The binder, a nanobody, covers a face of β-strands and neighbouring loops where hydrophobic side chains lie among charged ones. This surface belongs to the small ribosomal subunit protein bS6 from an unclassified member of candidate division Zixibacteria.

Target: MEQKEVIGGEKLRIYETIFVLDPSLDEHAIQKEIEKVEQLIINHQGRIIKNEKWGMKKFAYPIKKKLQGYYTLVYFEGAGNIPTELERSYELNESCLRYLTVVSEEKGKQPEGEENKEVVKTNASPSE

Starting nanobody: EVQLVESGGGLVQAGGSLRLSCVASGITDGLLAMAWYRQPPGNERDWVATIAPISISYADSVKGRFTVSRDNAKNTLYLQMNSLEPEDTATYYCWDFVNNIWGQGTLVTVSS

Backbone model:
Amino acid sequence: MEQKEVIGGEKLRIYETIFVLDPSLDEHAIQKEIEKVEQLIINHQGRIIKNEKWGMKKFAYPIKKKLQGYYTLVYFEGAGNIPTELERSYELNESCLRYLTVVSEEKGKQPEGEENKEVVKTNASPSE
Amino acid sequence: EVQLVESGGGLVQAGGSLRLSCVASGITDGLLAMAWYRQPPGNERDWVATIAPISISYADSVKGRFTVSRDNAKNTLYLQMNSLEPEDTATYYCWDFVNNIWGQGTLVTVSS
């Protein structure tokens, strides 16, 4: 990693965002959706560390009447507003079935206050 | 058919430790993200910890005391709980992101 600067004086965090796409999308459309997520991160001065395409995975129960979805994860560094912008984008995207963004912490040893107690939640309510 | 079964709960003195397990059955594609939640008596479910393929995150109230881990060979999620406090008393549930399913819970009671 060559770039080490703190952008705009904001504290940078490492995040992992997982999103699930409509299985009816063809390969080209899936790639476009992945690029949209990555471009949003970059446009907000984030840096992509890695992405992984996990492919089609079956659900135990239908989600939005679908029996499976295409899973991708993106690991990135950026300011704390990026998870909020991602969630807004996912919520407006009819091709996005589910999403989860997690702040990356080491096993119980990450300094307290890194995200000011901010914890990223899934778009699926755990109590439902 | 995917099922999650928690175990390892019980009665423990404040300052003590417990290790919870969540065994996932019927998983064909491996685990992506899983989480622990807890529901204190008479309250809503609260998030405790999440383990994702790369990242682990904890609620502030448990940082430094609880450790989440998993054994993919056994399809098992663990929660090691140390330095337990009476406020940790709750039914603990595991949750699977991929299938949006919950286990039935395991009760942890921490006495003064």

All structures and binding effects here are computed, not measured. Numbering runs sequentially along each chain, without an antibody scheme. Every mutation is in the binder, and each mutant is compared with the baseline, the best design so far.

## Positions 33 and 55

In CDR1, A33 grazes target I18 and L100; in CDR2, S55 hydrogen-bonds to target E16 and S104. How do A33->W and S55->P affect predicted recognition?

It suffers greatly, and no reliable pose emerges. Tryptophan may crowd the interface, and proline lacks a backbone NH to donate, but their effects cannot be separated.

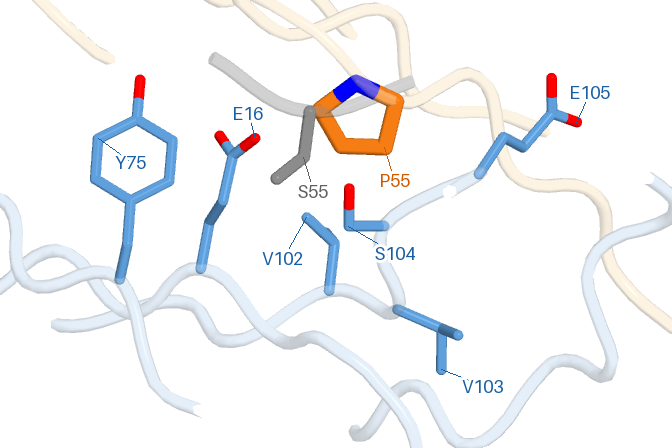
S55->P near target E16 and S104, with the old side chain gray, the new one orange and target residues blue. Only one of the repeated predictions is pictured each time, with dashes for its possible hydrogen bonds; the text counts only contacts that most of the models share.

## Positions 57 and 97

S57 in CDR2 touches target V103, while F97 in CDR3 nestles among target I18, V20, Y71, R98, Y99 and L100. Gain, loss or no change from S57->G with F97->M?

A large predicted loss, again without a dependable pose. Methionine may fill this largely hydrophobic site less well than a ring, though glycine could also loosen CDR2.

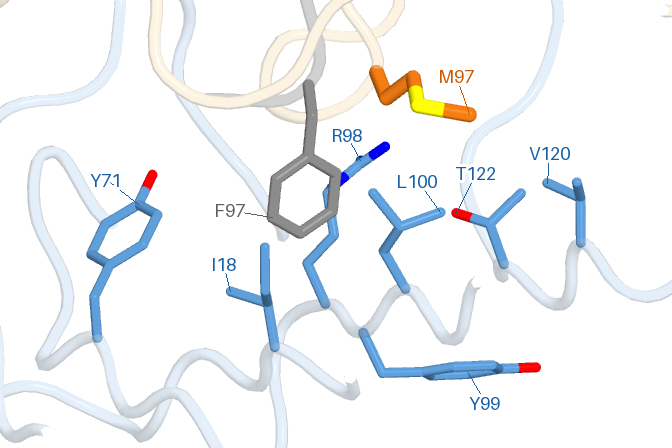
F97->M near target I18, Y71 and L100.

## Positions 55 and 58

S55 bonds to target E16 and S104, and Y58 in CDR2 brushes target E105. Would S55->E with Y58->M hurt the binder's grip?

Yes, predicted binding weakens. E55 keeps the backbone bond to target E16, but its side chain bonds to target Y75 and S104, perhaps avoiding E16's like charge. M58 makes no lasting contact.

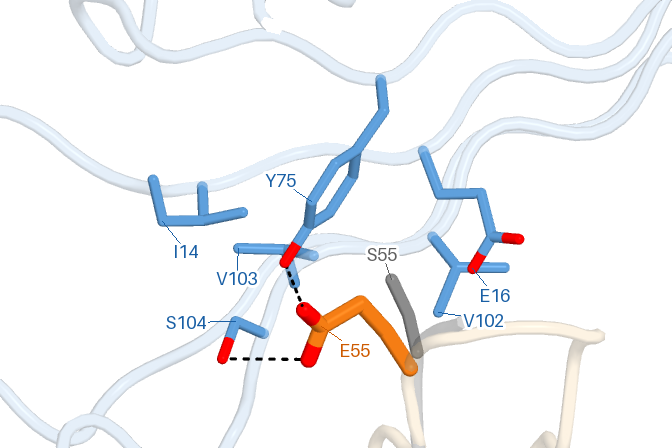
S55->E near target E16, Y75 and S104.

## Positions 53 and 58

P53 in CDR2 rests against target W54, and Y58 hardly reaches target E105. How do P53->T and Y58->S alter recognition?

Predicted recognition improves, and both mutations enter the baseline. T53 still touches target W54 and adds hydrogen bonds to target E16 and Y75, while S58 bonds through its backbone to target E105. Replacing proline frees a backbone NH, which plausibly suits the acidic E16, though either mutation could contribute.

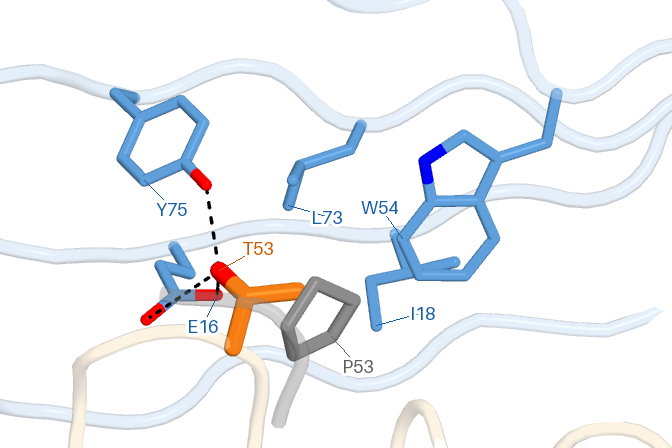
P53->T near target E16, W54 and Y75.

## Positions 53 and 58 again

T53 bonds to target E16 and Y75, and S58 to target E105. What happens to predicted affinity with T53->R and S58->Y?

It falls. R53 forms a salt bridge with target E52 but lacks threonine's side-chain bonds, and the restored tyrosine loses the bond to target E105. The new charge pair apparently cannot compensate.

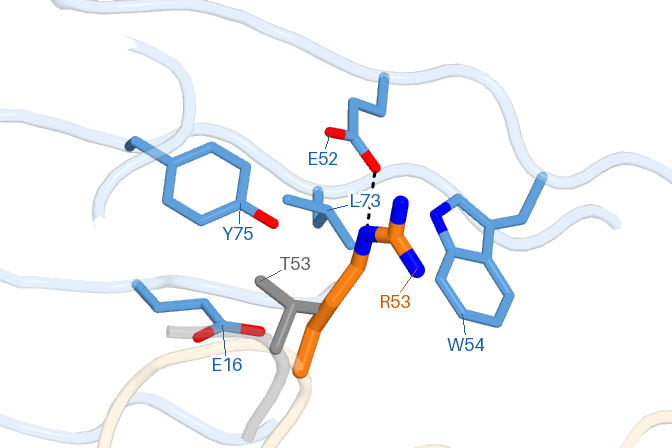
T53->R near target E16, E52 and W54.

## Position 97

F97 lies against target I18, R98, Y99 and L100. What does F97->K do to recognition?

Predicted recognition suffers badly, with no trustworthy pose. This lone mutation shows that the position matters: lysine probably brings charge into a greasy site, close to the positive target R98.

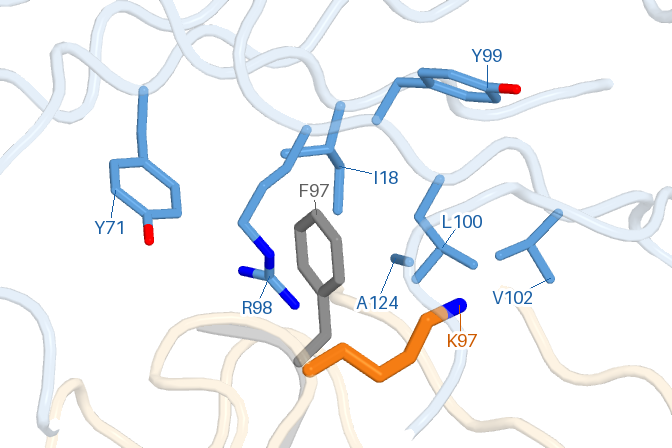
F97->K, overlaid on the earlier pose, near target I18, R98 and L100.

## Positions 57 and 95

S57 touches target V103 and bonds to target E105; W95 in CDR3 touches target A124. Gain, loss or no change from S57->F with W95->Y?

A large predicted loss. F57 reaches target V119 and V120, and Y95 bonds to target R98, but binder residues 56, 57 and 58 all lose their hydrogen bonds to target E105. The bulky ring may pry this stretch away.

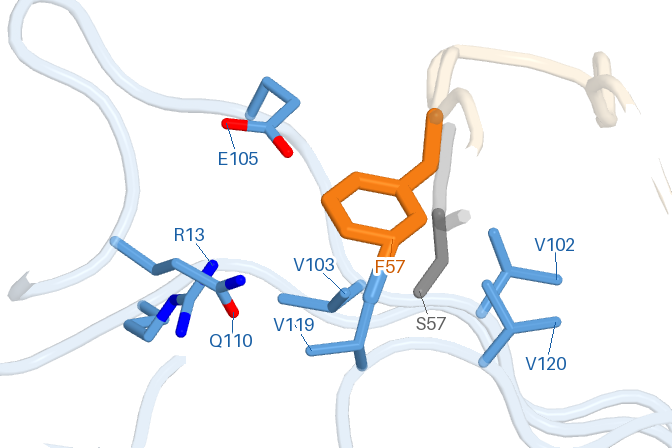
S57->F near target V103, E105 and V119.

## Positions 52 and 97

A52 in CDR2 sits against target V102, and F97 occupies the site around target I18 and L100. Would A52->Y with F97->E weaken the grip?

Yes, severely in the prediction, which finds no convincing pose. Glutamate probably suits that hydrophobic site no better than lysine, and tyrosine may overfill alanine's space.

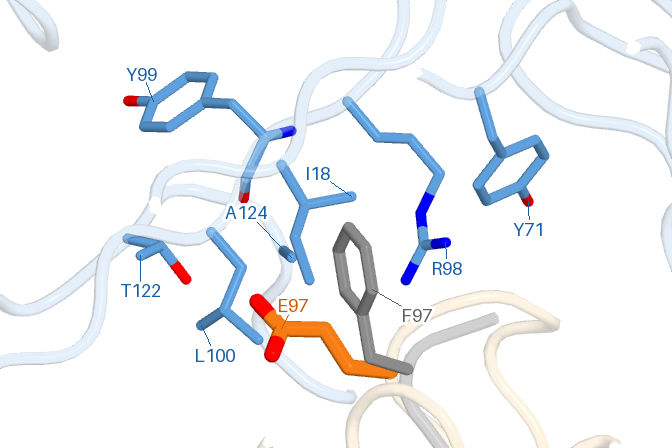
F97->E, overlaid on the earlier pose, near target I18, R98 and L100.

## Positions 29 and 57

D29 in CDR1 forms a salt bridge with target K57, and S57 bonds to target E105. How do D29->L and S57->G alter recognition?

Predicted recognition worsens sharply. L29 finds no steady partner, G57 only skims the surface, and binder T50 and T53 lose contacts too. Removing both polar anchors may unsettle the loops.

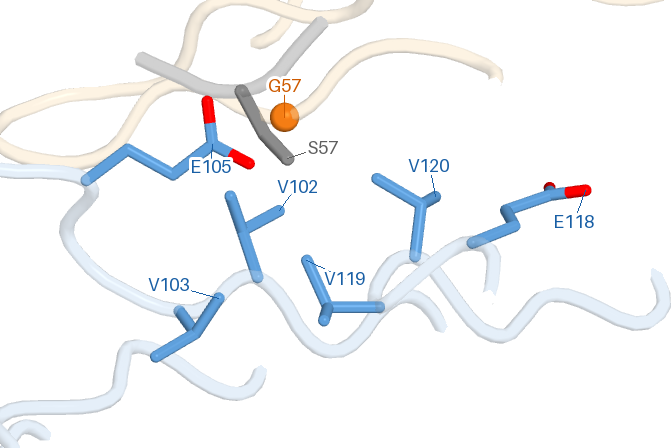
S57->G near target V102, V103 and E105.

## Positions 53 and 99

T53 bonds to target E16 and Y75, while N99 in CDR3 grazes target K58 and A60. How does predicted affinity respond to T53->V with N99->Q?

It rises, and both mutations join the baseline. V53 keeps the backbone bond to target E16 and lies against target W54 and L73, suggesting that threonine's hydroxyl is dispensable. The longer Q99 bonds to the backbone of target K58, and binder F97 regains target Y71. The mutations share the credit.

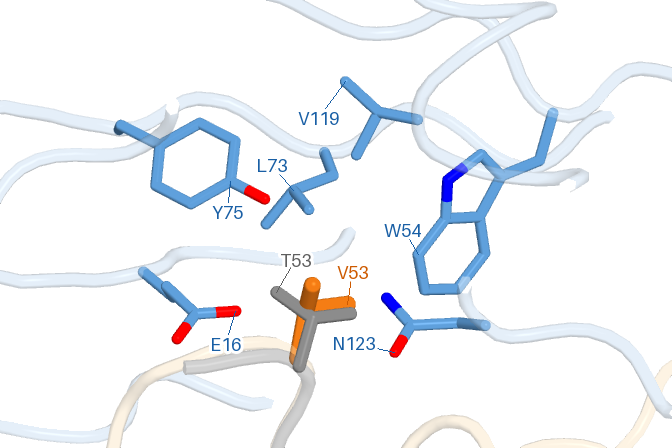
T53->V, with the old binder overlaid on the new pose, near target E16, W54 and L73.

## Position 55

S55 bonds to target E16 and touches target V102 and S104. What effect does S55->Y have on recognition?

Predicted recognition suffers greatly. Y55 reaches target I14 and Y75 but loses the side-chain bond to E16. The pose moves, and binder I54 no longer packs against that glutamate. Together with the proline and glutamate mutants, this suggests a site sized for serine.

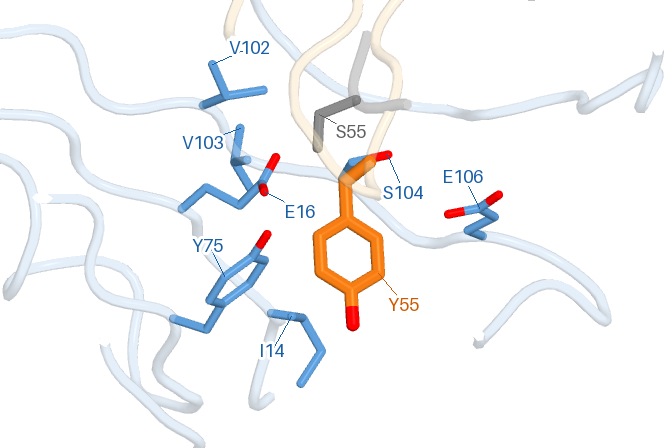
S55->Y near target I14, E16 and Y75.

## Position 57

S57 touches and bonds to target E105. Gain, loss or no change from S57->Q?

Essentially no predicted change, so the baseline keeps serine. The pose shifts, and Q57 bonds to the backbone of target V103 instead. One hydrogen bond seems to substitute for another.

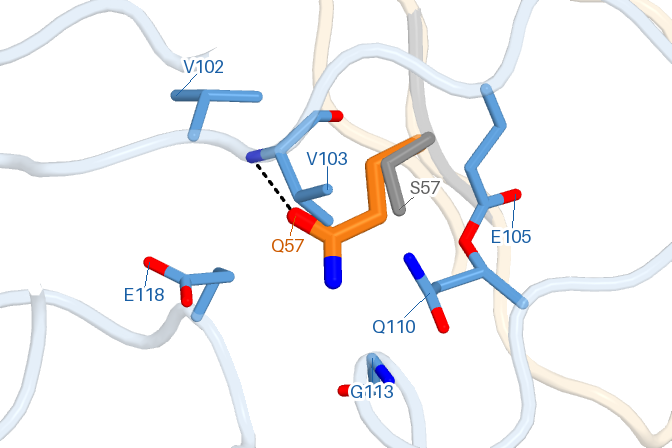
S57->Q, with the old binder overlaid on the new pose, near target V103 and E105.

## Position 98

V98 in CDR3 rests on target Y71 and bonds to it through the backbone. Would V98->Y hurt the grip?

Yes, predicted binding weakens greatly. Y98 keeps the backbone bond and adds a hydrogen bond to target K57, but no longer packs against target Y71, and the binder shifts. The ring may be too large for valine's place.

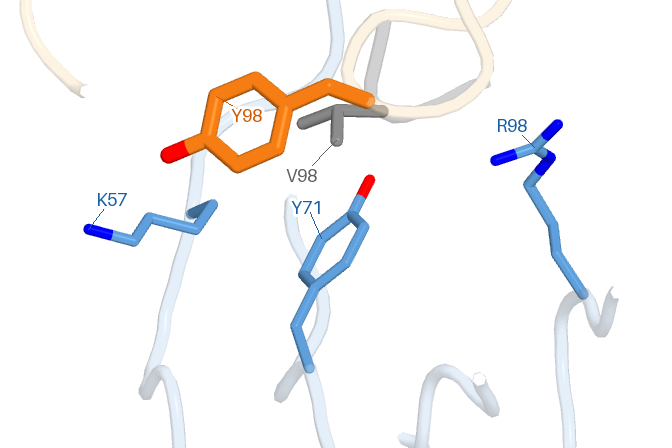
V98->Y near target K57, Y71 and R98.

## Positions 52 and 100

A52 touches target V102, and N100 in CDR3 bonds to target R98. How do A52->G and N100->L alter recognition?

Predicted recognition worsens markedly. L100 on the binder reaches target F59 and I63, but the pose moves and CDR2 loses contacts with target V102 and E16. Losing alanine's methyl may be responsible, though neither mutation is tested alone.

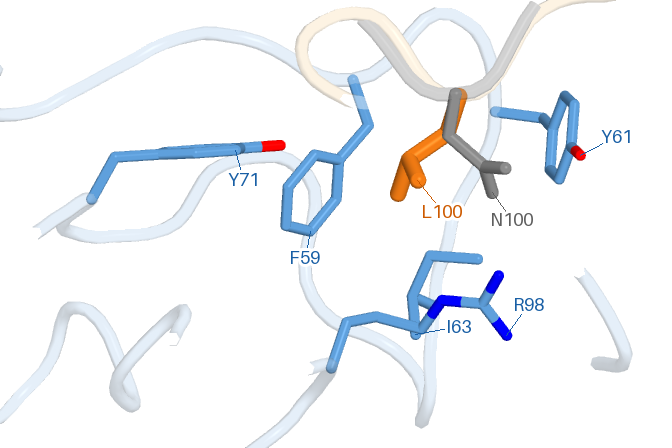
N100->L, with the old binder overlaid on the new pose, near target F59, I63 and R98.

## Position 54

I54 in CDR2 lies against target E16, Y75 and Q110. What does I54->D do to predicted affinity?

It falls. The backbone bond to target E16 survives, but aspartate puts a negative charge beside that glutamate, so repulsion is the likely cause.

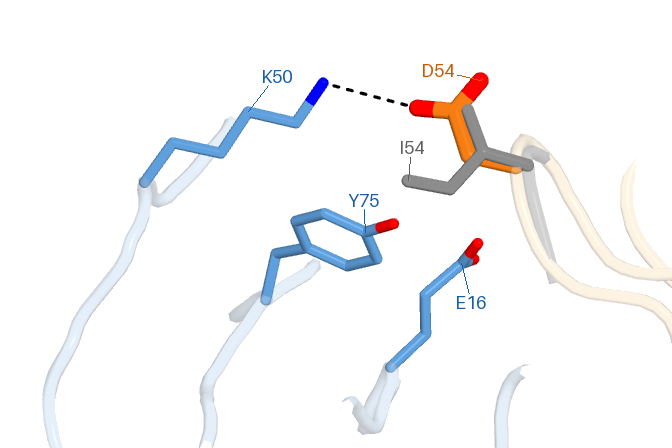
I54->D, with the old binder overlaid on the new pose, near target E16, K50 and Y75.

## Position 100

N100 touches and bonds to target R98. How does N100->P affect recognition?

Predicted recognition improves, and proline enters the baseline. P100 gives up the hydrogen bond but fits against target F59, Y61, I63 and R98. As the pose adjusts, binder V98 meets target K57, and binder Q99 forms a backbone bond with target A60. Proline probably suits this hydrophobic loop while stiffening CDR3. Leucine reaches similar residues, but its pairing with A52->G prevents a clean comparison.

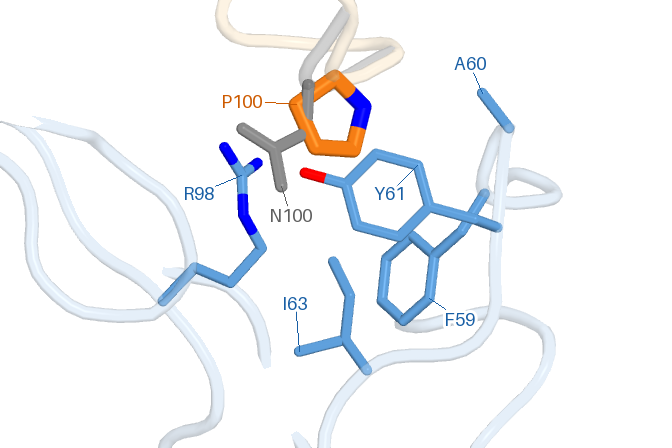
N100->P, with the old binder overlaid on the new pose, near target F59, Y61 and I63.

## What this target wants

The best design carries P53->V, Y58->S, N99->Q and N100->P. It is predicted to bind far better than the starting nanobody, with a confidently modelled interface.

Final nanobody: EVQLVESGGGLVQAGGSLRLSCVASGITDGLLAMAWYRQPPGNERDWVATIAVISISSADSVKGRFTVSRDNAKNTLYLQMNSLEPEDTATYYCWDFVQPIWGQGTLVTVSS

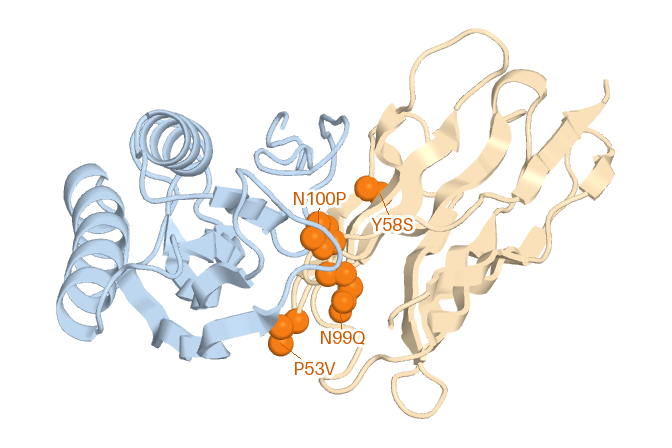
The final complex, with the target pale blue, the binder pale orange and mutated side chains as orange spheres.

In CDR2, the predictions favor backbone hydrogen bonds from binder positions 53 to 55 to target E16, and from I56 to target E105. Suitable side chains are alanine at 52 against target V102, valine at 53 against target W54 and L73, isoleucine at 54 and a small serine at 55. Position 57 accepts serine or glutamine.

In CDR3, they favor phenylalanine at 97 in the site around target I18 and L100, compact valine at 98 against target Y71, and proline at 100 against target F59, Y61 and I63. Glutamine at 99 and serine at 58 are retained, though neither is tested alone. In CDR1, D29 supplies a salt bridge to target K57.

The predictions disfavor charge at binder position 97, acidic side chains beside target E16, and bulky rings at 55 or 98, even when these add contacts.